# Nanobody edits against a Methanosarcina zinc-binding protein

The target was a zinc-binding protein from Methanosarcina, possibly one domain of it.

Target sequence: MPESKSSSSDGTVLIFPCAGATNLGQLSTRLGIEMENRGLGTFKCTSGIGSQRSDFLIAAARCDKIIAIDGCDFNCSMKMLRRAGFEADRHIILTRELGMKLNRELNVPDTLLSESIEKLADKL

Starting nanobody, numbered sequentially: EVQLVESGGGLVQAGGSLRLSCVASGITISTRTMAWYRQPPGNERDWVATITLVATLYADSVKGRFTVSRDNAKNTLYLQMNSLEPEDTATYYCWDRYSKIWGQGTLVTVSS

Here is the predicted structure of the unmutated complex.
Amino acid sequence: MPESKSSSSDGTVLIFPCAGATNLGQLSTRLGIEMENRGLGTFKCTSGIGSQRSDFLIAAARCDKIIAIDGCDFNCSMKMLRRAGFEADRHIILTRELGMKLNRELNVPDTLLSESIEKLADKL
Amino acid sequence: EVQLVESGGGLVQAGGSLRLSCVASGITISTRTMAWYRQPPGNERDWVATITLVATLYADSVKGRFTVSRDNAKNTLYLQMNSLEPEDTATYYCWDRYSKIWGQGTLVTVSS
Repeated sequence: MPESKSSSSDGTVLIFPCAGATNLGQLSTRLGIEMENRGLGTFKCTSGIGSQRSDFLIAAARCDKIIAIDGCDFNCSMKMLRRAGFEADRHIILTRELGMKLNRELNVPDTLLSESIEKLADKL
Repeated sequence: EVQLVESGGGLVQAGGSLRLSCVASGITISTRTMAWYRQPPGNERDWVATITLVATLYADSVKGRFTVSRDNAKNTLYLQMNSLEPEDTATYYCWDRYSKIWGQGTLVTVSS
């Protein structure tokens, strides 16, 4: 992506959460949404990369920065990106960054979201 | 350390063809997502084409006329440009998405 700005972009920072079926997988989605609401990037459907939809591949190819958010070390978001030929500029692994264990509490409390975004602010 | 060097630009009549080359050093391009961009005179750089592990992707304005490819043995990225139009006049740059390194560019001028 060139340094000339601009206009180049339609969402120069893309955020790809794993969206997994655990507390931290669901938190990854909530973080992606909150980051978009704060103007920090555009939340993208990671399964569009995994299914190799051309519009999603084009978006990833053109953006300035890719942020992958995985709930755990299985790295589903990063693996989908890599299989399509993309590395993430920032890779956040929530079990590691938050020191939390996985469980099946799929309804993420607002307080966990708030604390997580504050703790991760300088990782963006 | 990473360098990308474009060549193959020049003056060509509308309807003509050119092939641009981008020779890479300091990286191995075989698995990289690499792109061509172009900067028309007085305008911002525009995306032209990308080659990934799984796909070749093109801007609507060049689909069917341009083809991106690579020769892994020569560590070289190519852009084959056919049916050139005056609107294709620009400096063409190659780009490695991972390292974010740009080449210096090669000028293509398409005359009517």

All structures and outcomes here were computed by a predictive model, and binding was never measured.

## CDR3 and the end of a target helix

The first mutant was L53E/W95F/R97N. In CDR2, Leu53 had rested on target Gly85. In CDR3, Trp95 had grazed target Ala61 and Cys63, while Arg97 had hydrogen-bonded to the backbone of target Ala60 and Cys63 and packed against Cys63, Ile66 and Phe86. The mutant scored far below the starting design and could not be placed reliably. Asparagine may have been too short to replace arginine, but no edit was isolated.

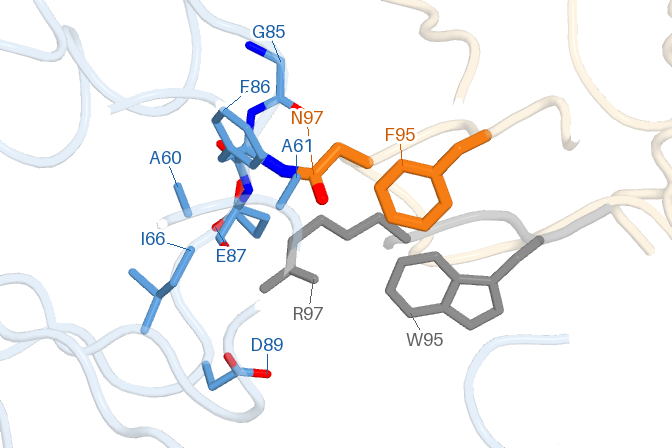
R97N and W95F near target Ala60, Ala61 and Phe86, with old side chains gray, new ones orange and target residues blue. The close-ups each come from a single predicted structure, whose polar contacts are dashed; a bond that most other predictions lack is treated as absent in the text.

R97K changed the same arginine alone. This mutant was predicted to bind better and became the current lead. Lys97 hydrogen-bonded to the backbone of target Ala60, Ala61 and Cys63 and packed on Ala61. A helix ends here, and its exposed carbonyls probably suited lysine's compact, positively charged tip.

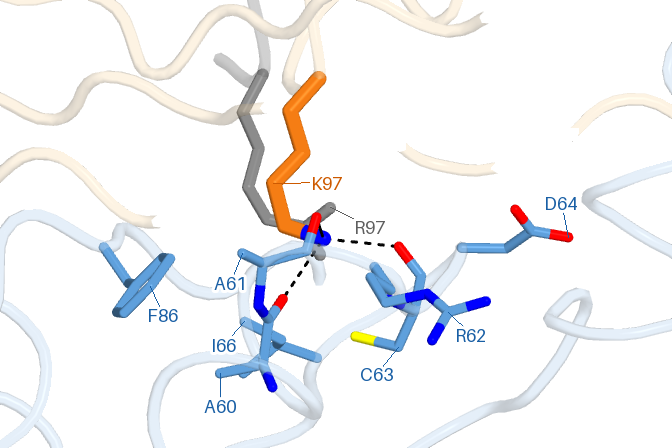
R97K beside target Ala60, Ala61 and Cys63.

L53I/K97F/S99N replaced that lysine, along with Leu53, now just brushing target Gly85, and CDR3 Ser99, which had no lasting contact. It ranked far lower than the current lead, with no dependable pose. Phenylalanine cannot donate side-chain hydrogen bonds, a plausible cause, although the other edits may have contributed.

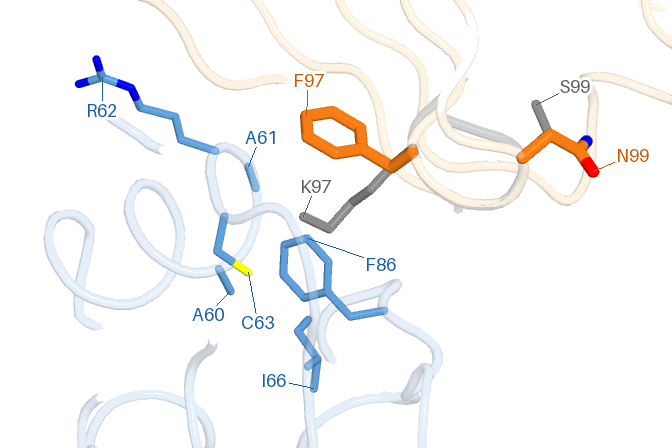
K97F and S99N laid onto the earlier pose, near target Ala60, Ala61 and Cys63.

W95Y altered the tryptophan that skimmed target Ala61, Cys63 and Asp64. The mutant scored level with the current lead and was not kept. Tyr95 and binder Tyr37 packed on target Ser8, while binder Leu53 and Val54 gained contacts with target Gly85 and Gln52, respectively. These peripheral contacts apparently added little.

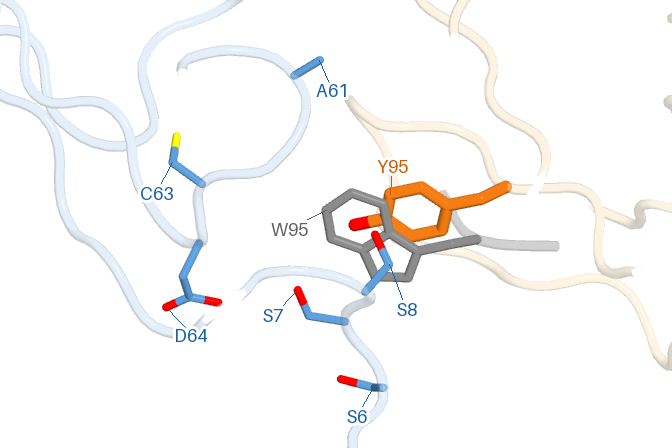
W95Y with target Ser8, Ala61, Cys63 and Asp64.

## The CDR2 and CDR3 surfaces

A55Y enlarged a CDR2 residue that had no regular partner on the target. Predicted binding was essentially unchanged, and the current lead stayed. Tyr55 lay against target Leu57 and Ala84, and binder Trp102 reached target Ser7. There was evidently room for a ring, but filling it brought no clear benefit.

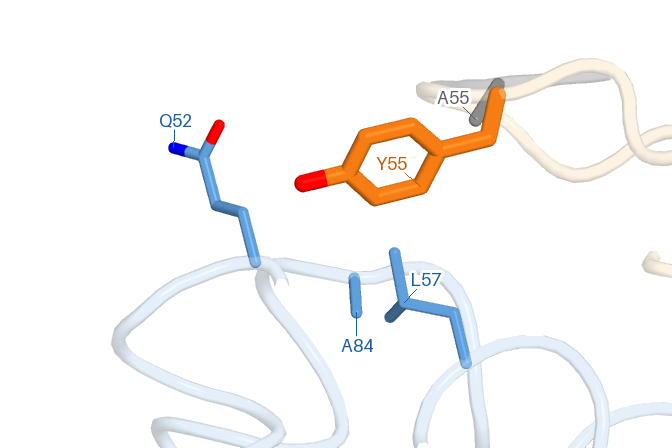
A55Y near target Gln52, Leu57 and Ala84.

L53D/K97R/Y98K changed Leu53, at the edge of target Gly85, the backbone-binding Lys97, and CDR3 Tyr98, which made no consistent contact. It ranked alongside the current lead and was set aside. Arg97 retained the hydrogen bonds to target Ala60, Ala61 and Cys63, which probably preserved the fit. Asp53 and Lys98 found no steady partners, while binder Tyr93 touched target Met1.

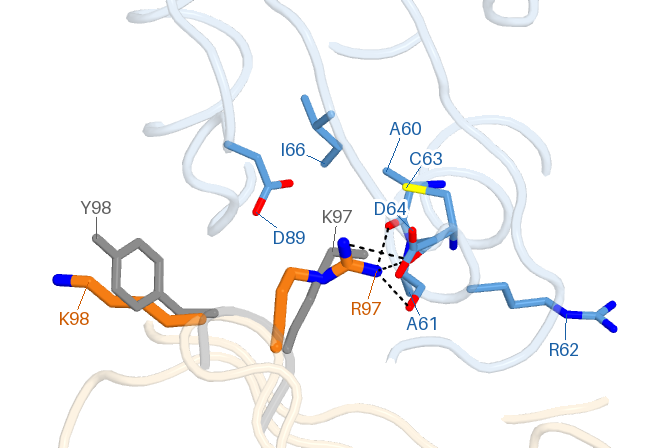
K97R and Y98K near target Ala60, Ala61, Cys63 and Asp89.

T50I/L57W/K97E combined an edit at Lys97 with two in CDR2, where Thr50 had packed on target Ala61 and binder Leu57 on target Leu57 and Ile58. The mutant was expected to be a much weaker binder, and its position on the target was uncertain. Glutamate would be repelled by backbone carbonyls, and the larger CDR2 residues may have crowded the helix, but these effects could not be separated.

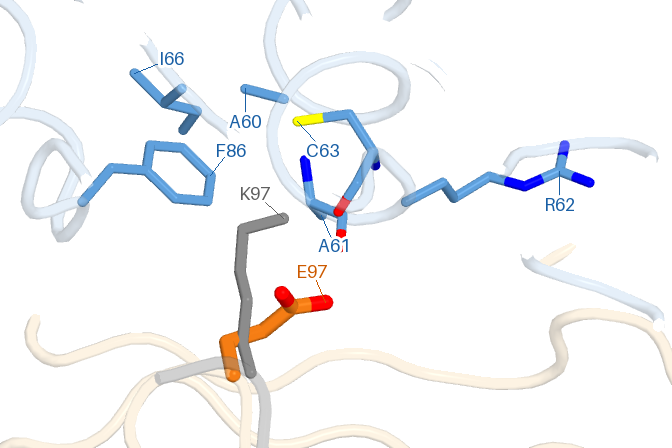
K97E laid onto the earlier pose, facing target Ala60, Ala61 and Cys63.

K97Y put an aromatic residue in place of the lysine bonded to the helix end. It scored about the same as the current lead and was not adopted. The pose shifted, with Tyr97 packing on target Phe86 and hydrogen-bonding to the backbone of target Glu87. Binder Leu53 gained a backbone-to-backbone bond with target Ala84 and packed on Ala84 and Gly85. Meanwhile, binder Thr33 left target Phe86, and binder Lys100 lost target Asp64 and Asp89. The gains seemed to offset the losses.

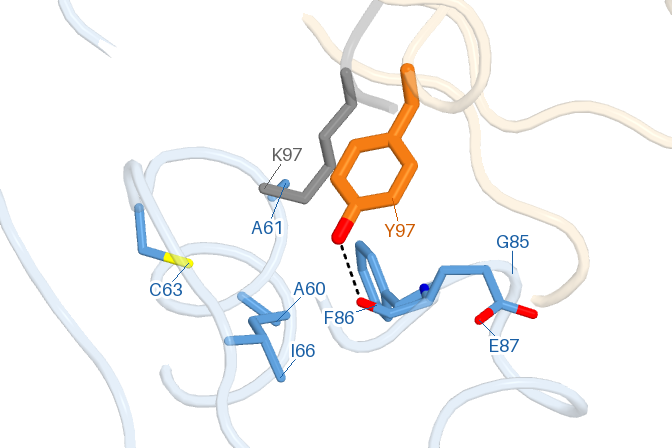
K97Y among target Ala61, Cys63, Phe86 and Glu87.

T50V removed the hydroxyl from the threonine resting on target Ala61. The ranking hardly moved, so threonine was retained. Val50 packed on the same alanine, suggesting that shape mattered more than polarity. Binder Asp46 gained a salt bridge to target Arg62, and binder Thr33 and Leu53 settled on target Ala61 and Gly85, respectively, while binder Thr52 lost target Phe86.

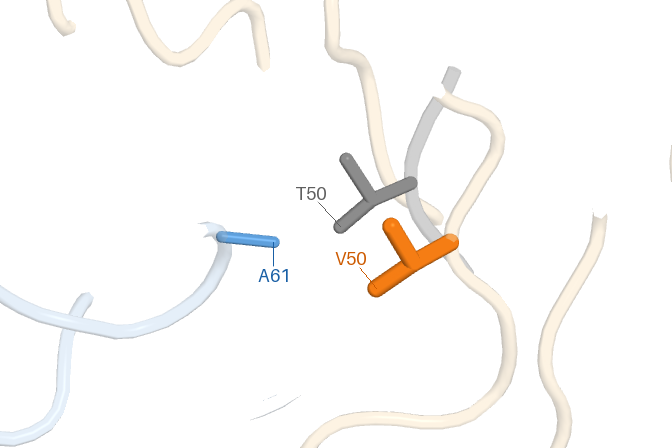
T50V against target Ala61.

## The target's acidic residues, helix face and Phe86 loop

K100N replaced a CDR3 lysine that formed a salt bridge with target Asp89 and a hydrogen bond to the backbone of target Asp64. The mutant was predicted to bind far worse. Asn100 made only glancing contact with target Lys5, probably lacking both the reach and the charge for the original partners.

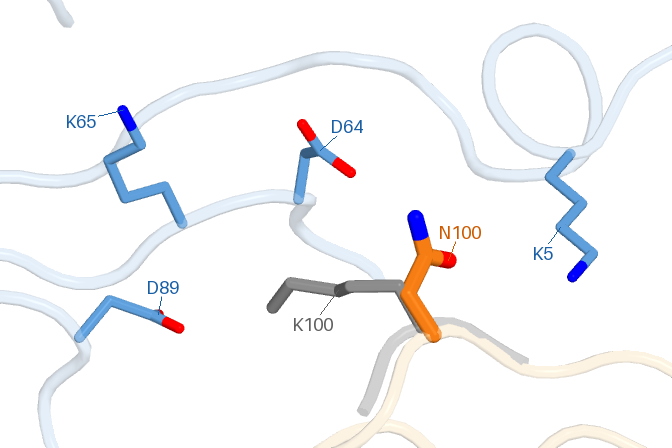
K100N with target Lys5, Asp64 and Asp89.

L57V shortened the binder leucine lying on target Leu57 and Ile58. By the score, it was far inferior to the current lead. Val57 only brushed target Leu57 and Ala61, and new contacts from binder Tyr98 to target Glu87 did not compensate. Valine was likely too short to cover this hydrophobic helix face.

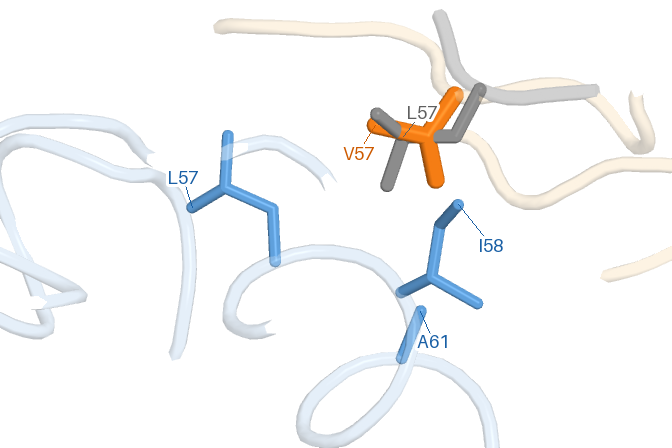
L57V opposite target Leu57, Ile58 and Ala61.

K97V exchanged the lysine bonded to target Ala60, Ala61 and Cys63 for a small nonpolar residue. It ranked far lower, and no convincing complex emerged. Unlike lysine, arginine or tyrosine, valine has no long side chain able to bond to the target backbone, which probably explained the loss.

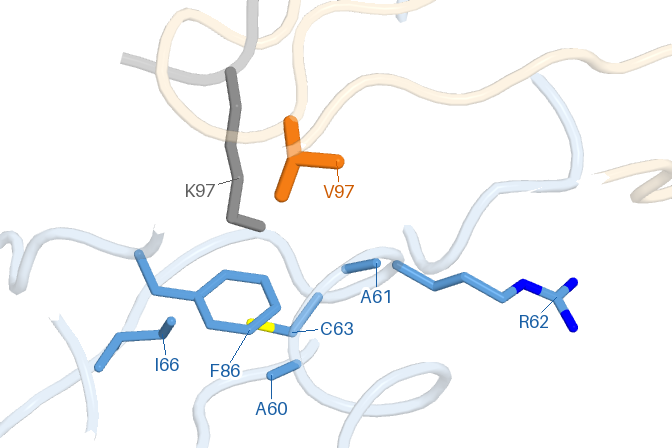
K97V near target Ala60, Ala61 and Cys63.

L57F placed a ring where binder Leu57 met target Leu57 and Ile58. This mutant scored below the current lead. Phe57 packed on target Leu57, Ala61 and Phe86, but no longer on Ile58. Binder Tyr37 and Thr50 gained hydrogen bonds to the target backbone at Arg62 and Ala61, respectively, while binder Thr33 and Lys97 lost packing. The larger side chain apparently disturbed the fit around it.

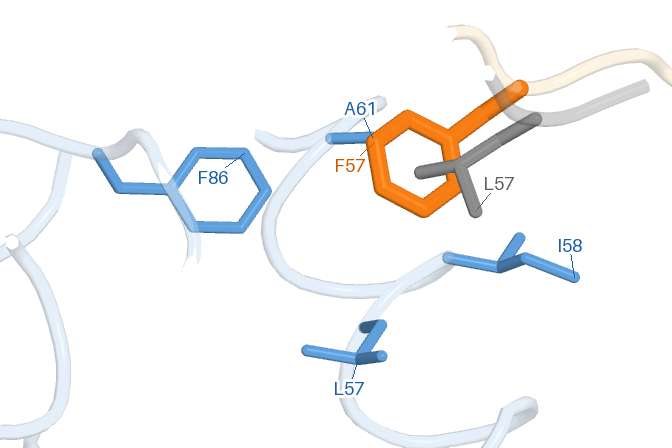
L57F with target Leu57, Ile58, Ala61 and Phe86.

T33D changed the CDR1 threonine that hydrogen-bonded to the backbone of target Gly85 and packed on Phe86. A weaker binder was expected from this edit. Asp33 made only faint contact with target Gly85, Phe86 and Glu87, though binder Tyr98 again engaged Glu87. Aspartate lacks threonine's hydroxyl and methyl groups, and its charge may have been unwelcome near that glutamate.

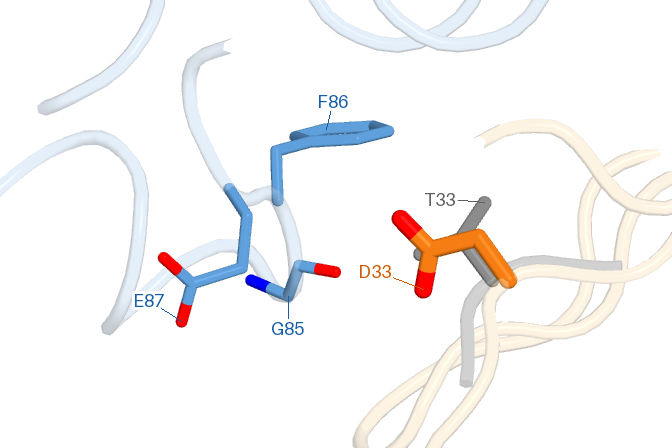
T33D beside target Gly85, Phe86 and Glu87.

T52L/L57F/K97R altered CDR2 Thr52, which had rested on target Gly85 and Phe86, together with binder Leu57 on the helix face and Lys97 at the helix end. It scored far below the current lead and gave no trustworthy pose. L57F had been unfavorable alone, and extra bulk at position 52 may have compounded it, but the share of each edit was unknown.

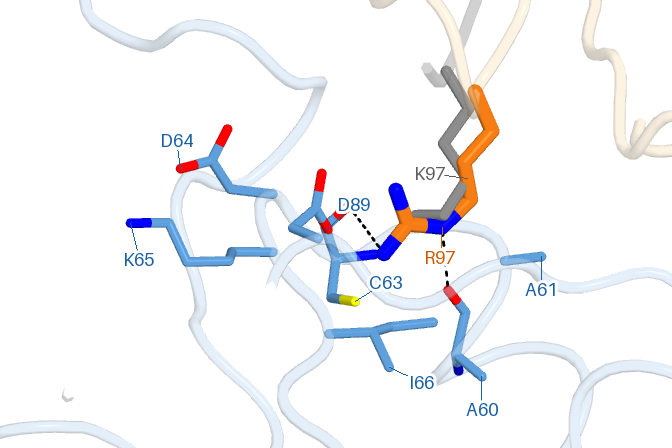
K97R near target Ala60, Ala61, Cys63 and Asp64.

## CDR2 along target residues 52–58 and 84–85

L53S put a small polar residue in place of the leucine that grazed target Gly85. The mutant ranked higher and became the current lead. Ser53 touched Gly85 just as lightly, so the contacts did not explain the gain. Removing a largely unused hydrophobic side chain may have helped.

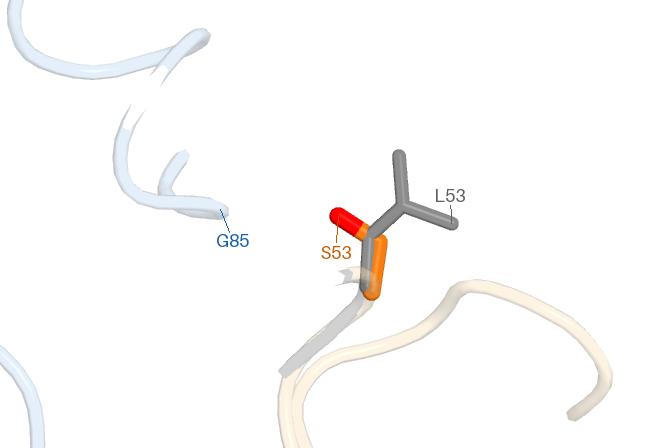
L53S next to target Gly85.

L57V was then tried with Ser53 present, again shortening the binder residue that covered target Leu57 and Ile58. It was predicted to bind worse than the current lead. Val57 packed on target Ile58 but not target Leu57, again suggesting insufficient reach.

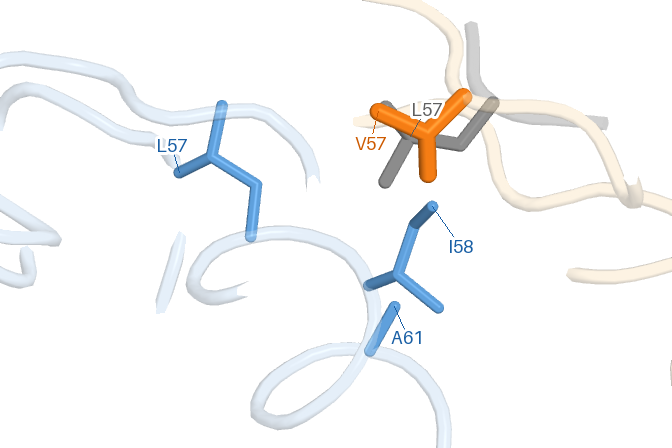
L57V in the Ser53 background, with target Leu57, Ile58 and Ala61.

V54A/A55Y/T56L changed consecutive CDR2 residues, of which Val54 had packed on target Ala84, while Ala55 and Thr56 had no persistent contacts. The mutant was superior by the score and became the current lead. Ala54 stayed on target Ala84, Tyr55 packed on target Gln52, Leu57 and Ala84, and Leu56 remained unengaged. Binder Thr52 gained a hydrogen bond to the backbone of target Ala84, and Lys97 gained packing on target Phe86. A smaller residue 54 may have let the loop settle closer. However, A55Y alone had been neutral on an earlier lead, and no single edit could be credited.

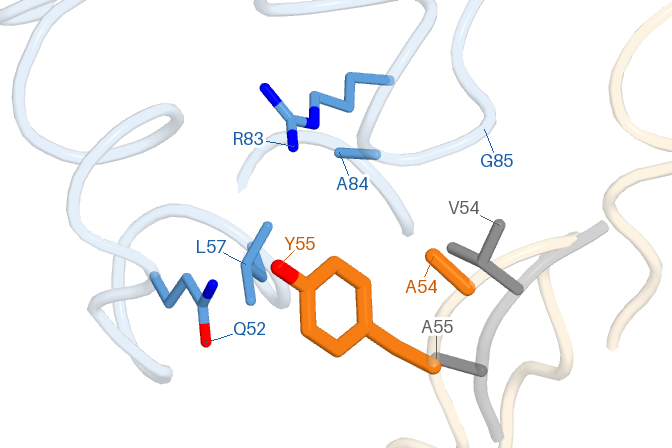
V54A and A55Y near target Gln52, Leu57 and Ala84.

## The interface as a whole

The best design overall carried L53S/V54A/A55Y/T56L/R97K. It ranked far higher than the starting nanobody, and its interface was predicted with confidence.

Final sequence: EVQLVESGGGLVQAGGSLRLSCVASGITISTRTMAWYRQPPGNERDWVATITSAYLLYADSVKGRFTVSRDNAKNTLYLQMNSLEPEDTATYYCWDKYSKIWGQGTLVTVSS

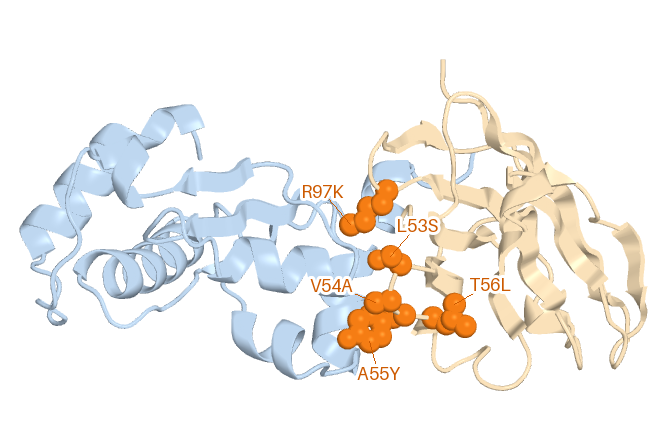
The final complex, with the target pale blue, the binder pale orange and side chains that differ from the start as orange spheres.

The predictions favored a binder with long, positively charged side chains in CDR3: lysine at 97 for the target backbone at Ala60, Ala61 and Cys63, and lysine at 100 for target Asp64 and Asp89. Arginine at 97 was workable, as was tyrosine in a shifted pose. Against the target's Leu57–Ile58 helix face, leucine suited binder position 57, supported by framework Trp47 on target Ile58 and Arg62, and by threonine or valine at 50 on target Ala61.

Along target Ala84 to Phe86, the predictions favored keeping binder Thr33, with Thr52 alongside and serine at 53. Ala54, Tyr55 and Leu56 were favored as a set. The substitutions to avoid were valine at 97, asparagine at 100, aspartate at 33, and valine or phenylalanine at 57. Added contacts alone were a poor guide, as several mutants gained them without any rise in predicted binding.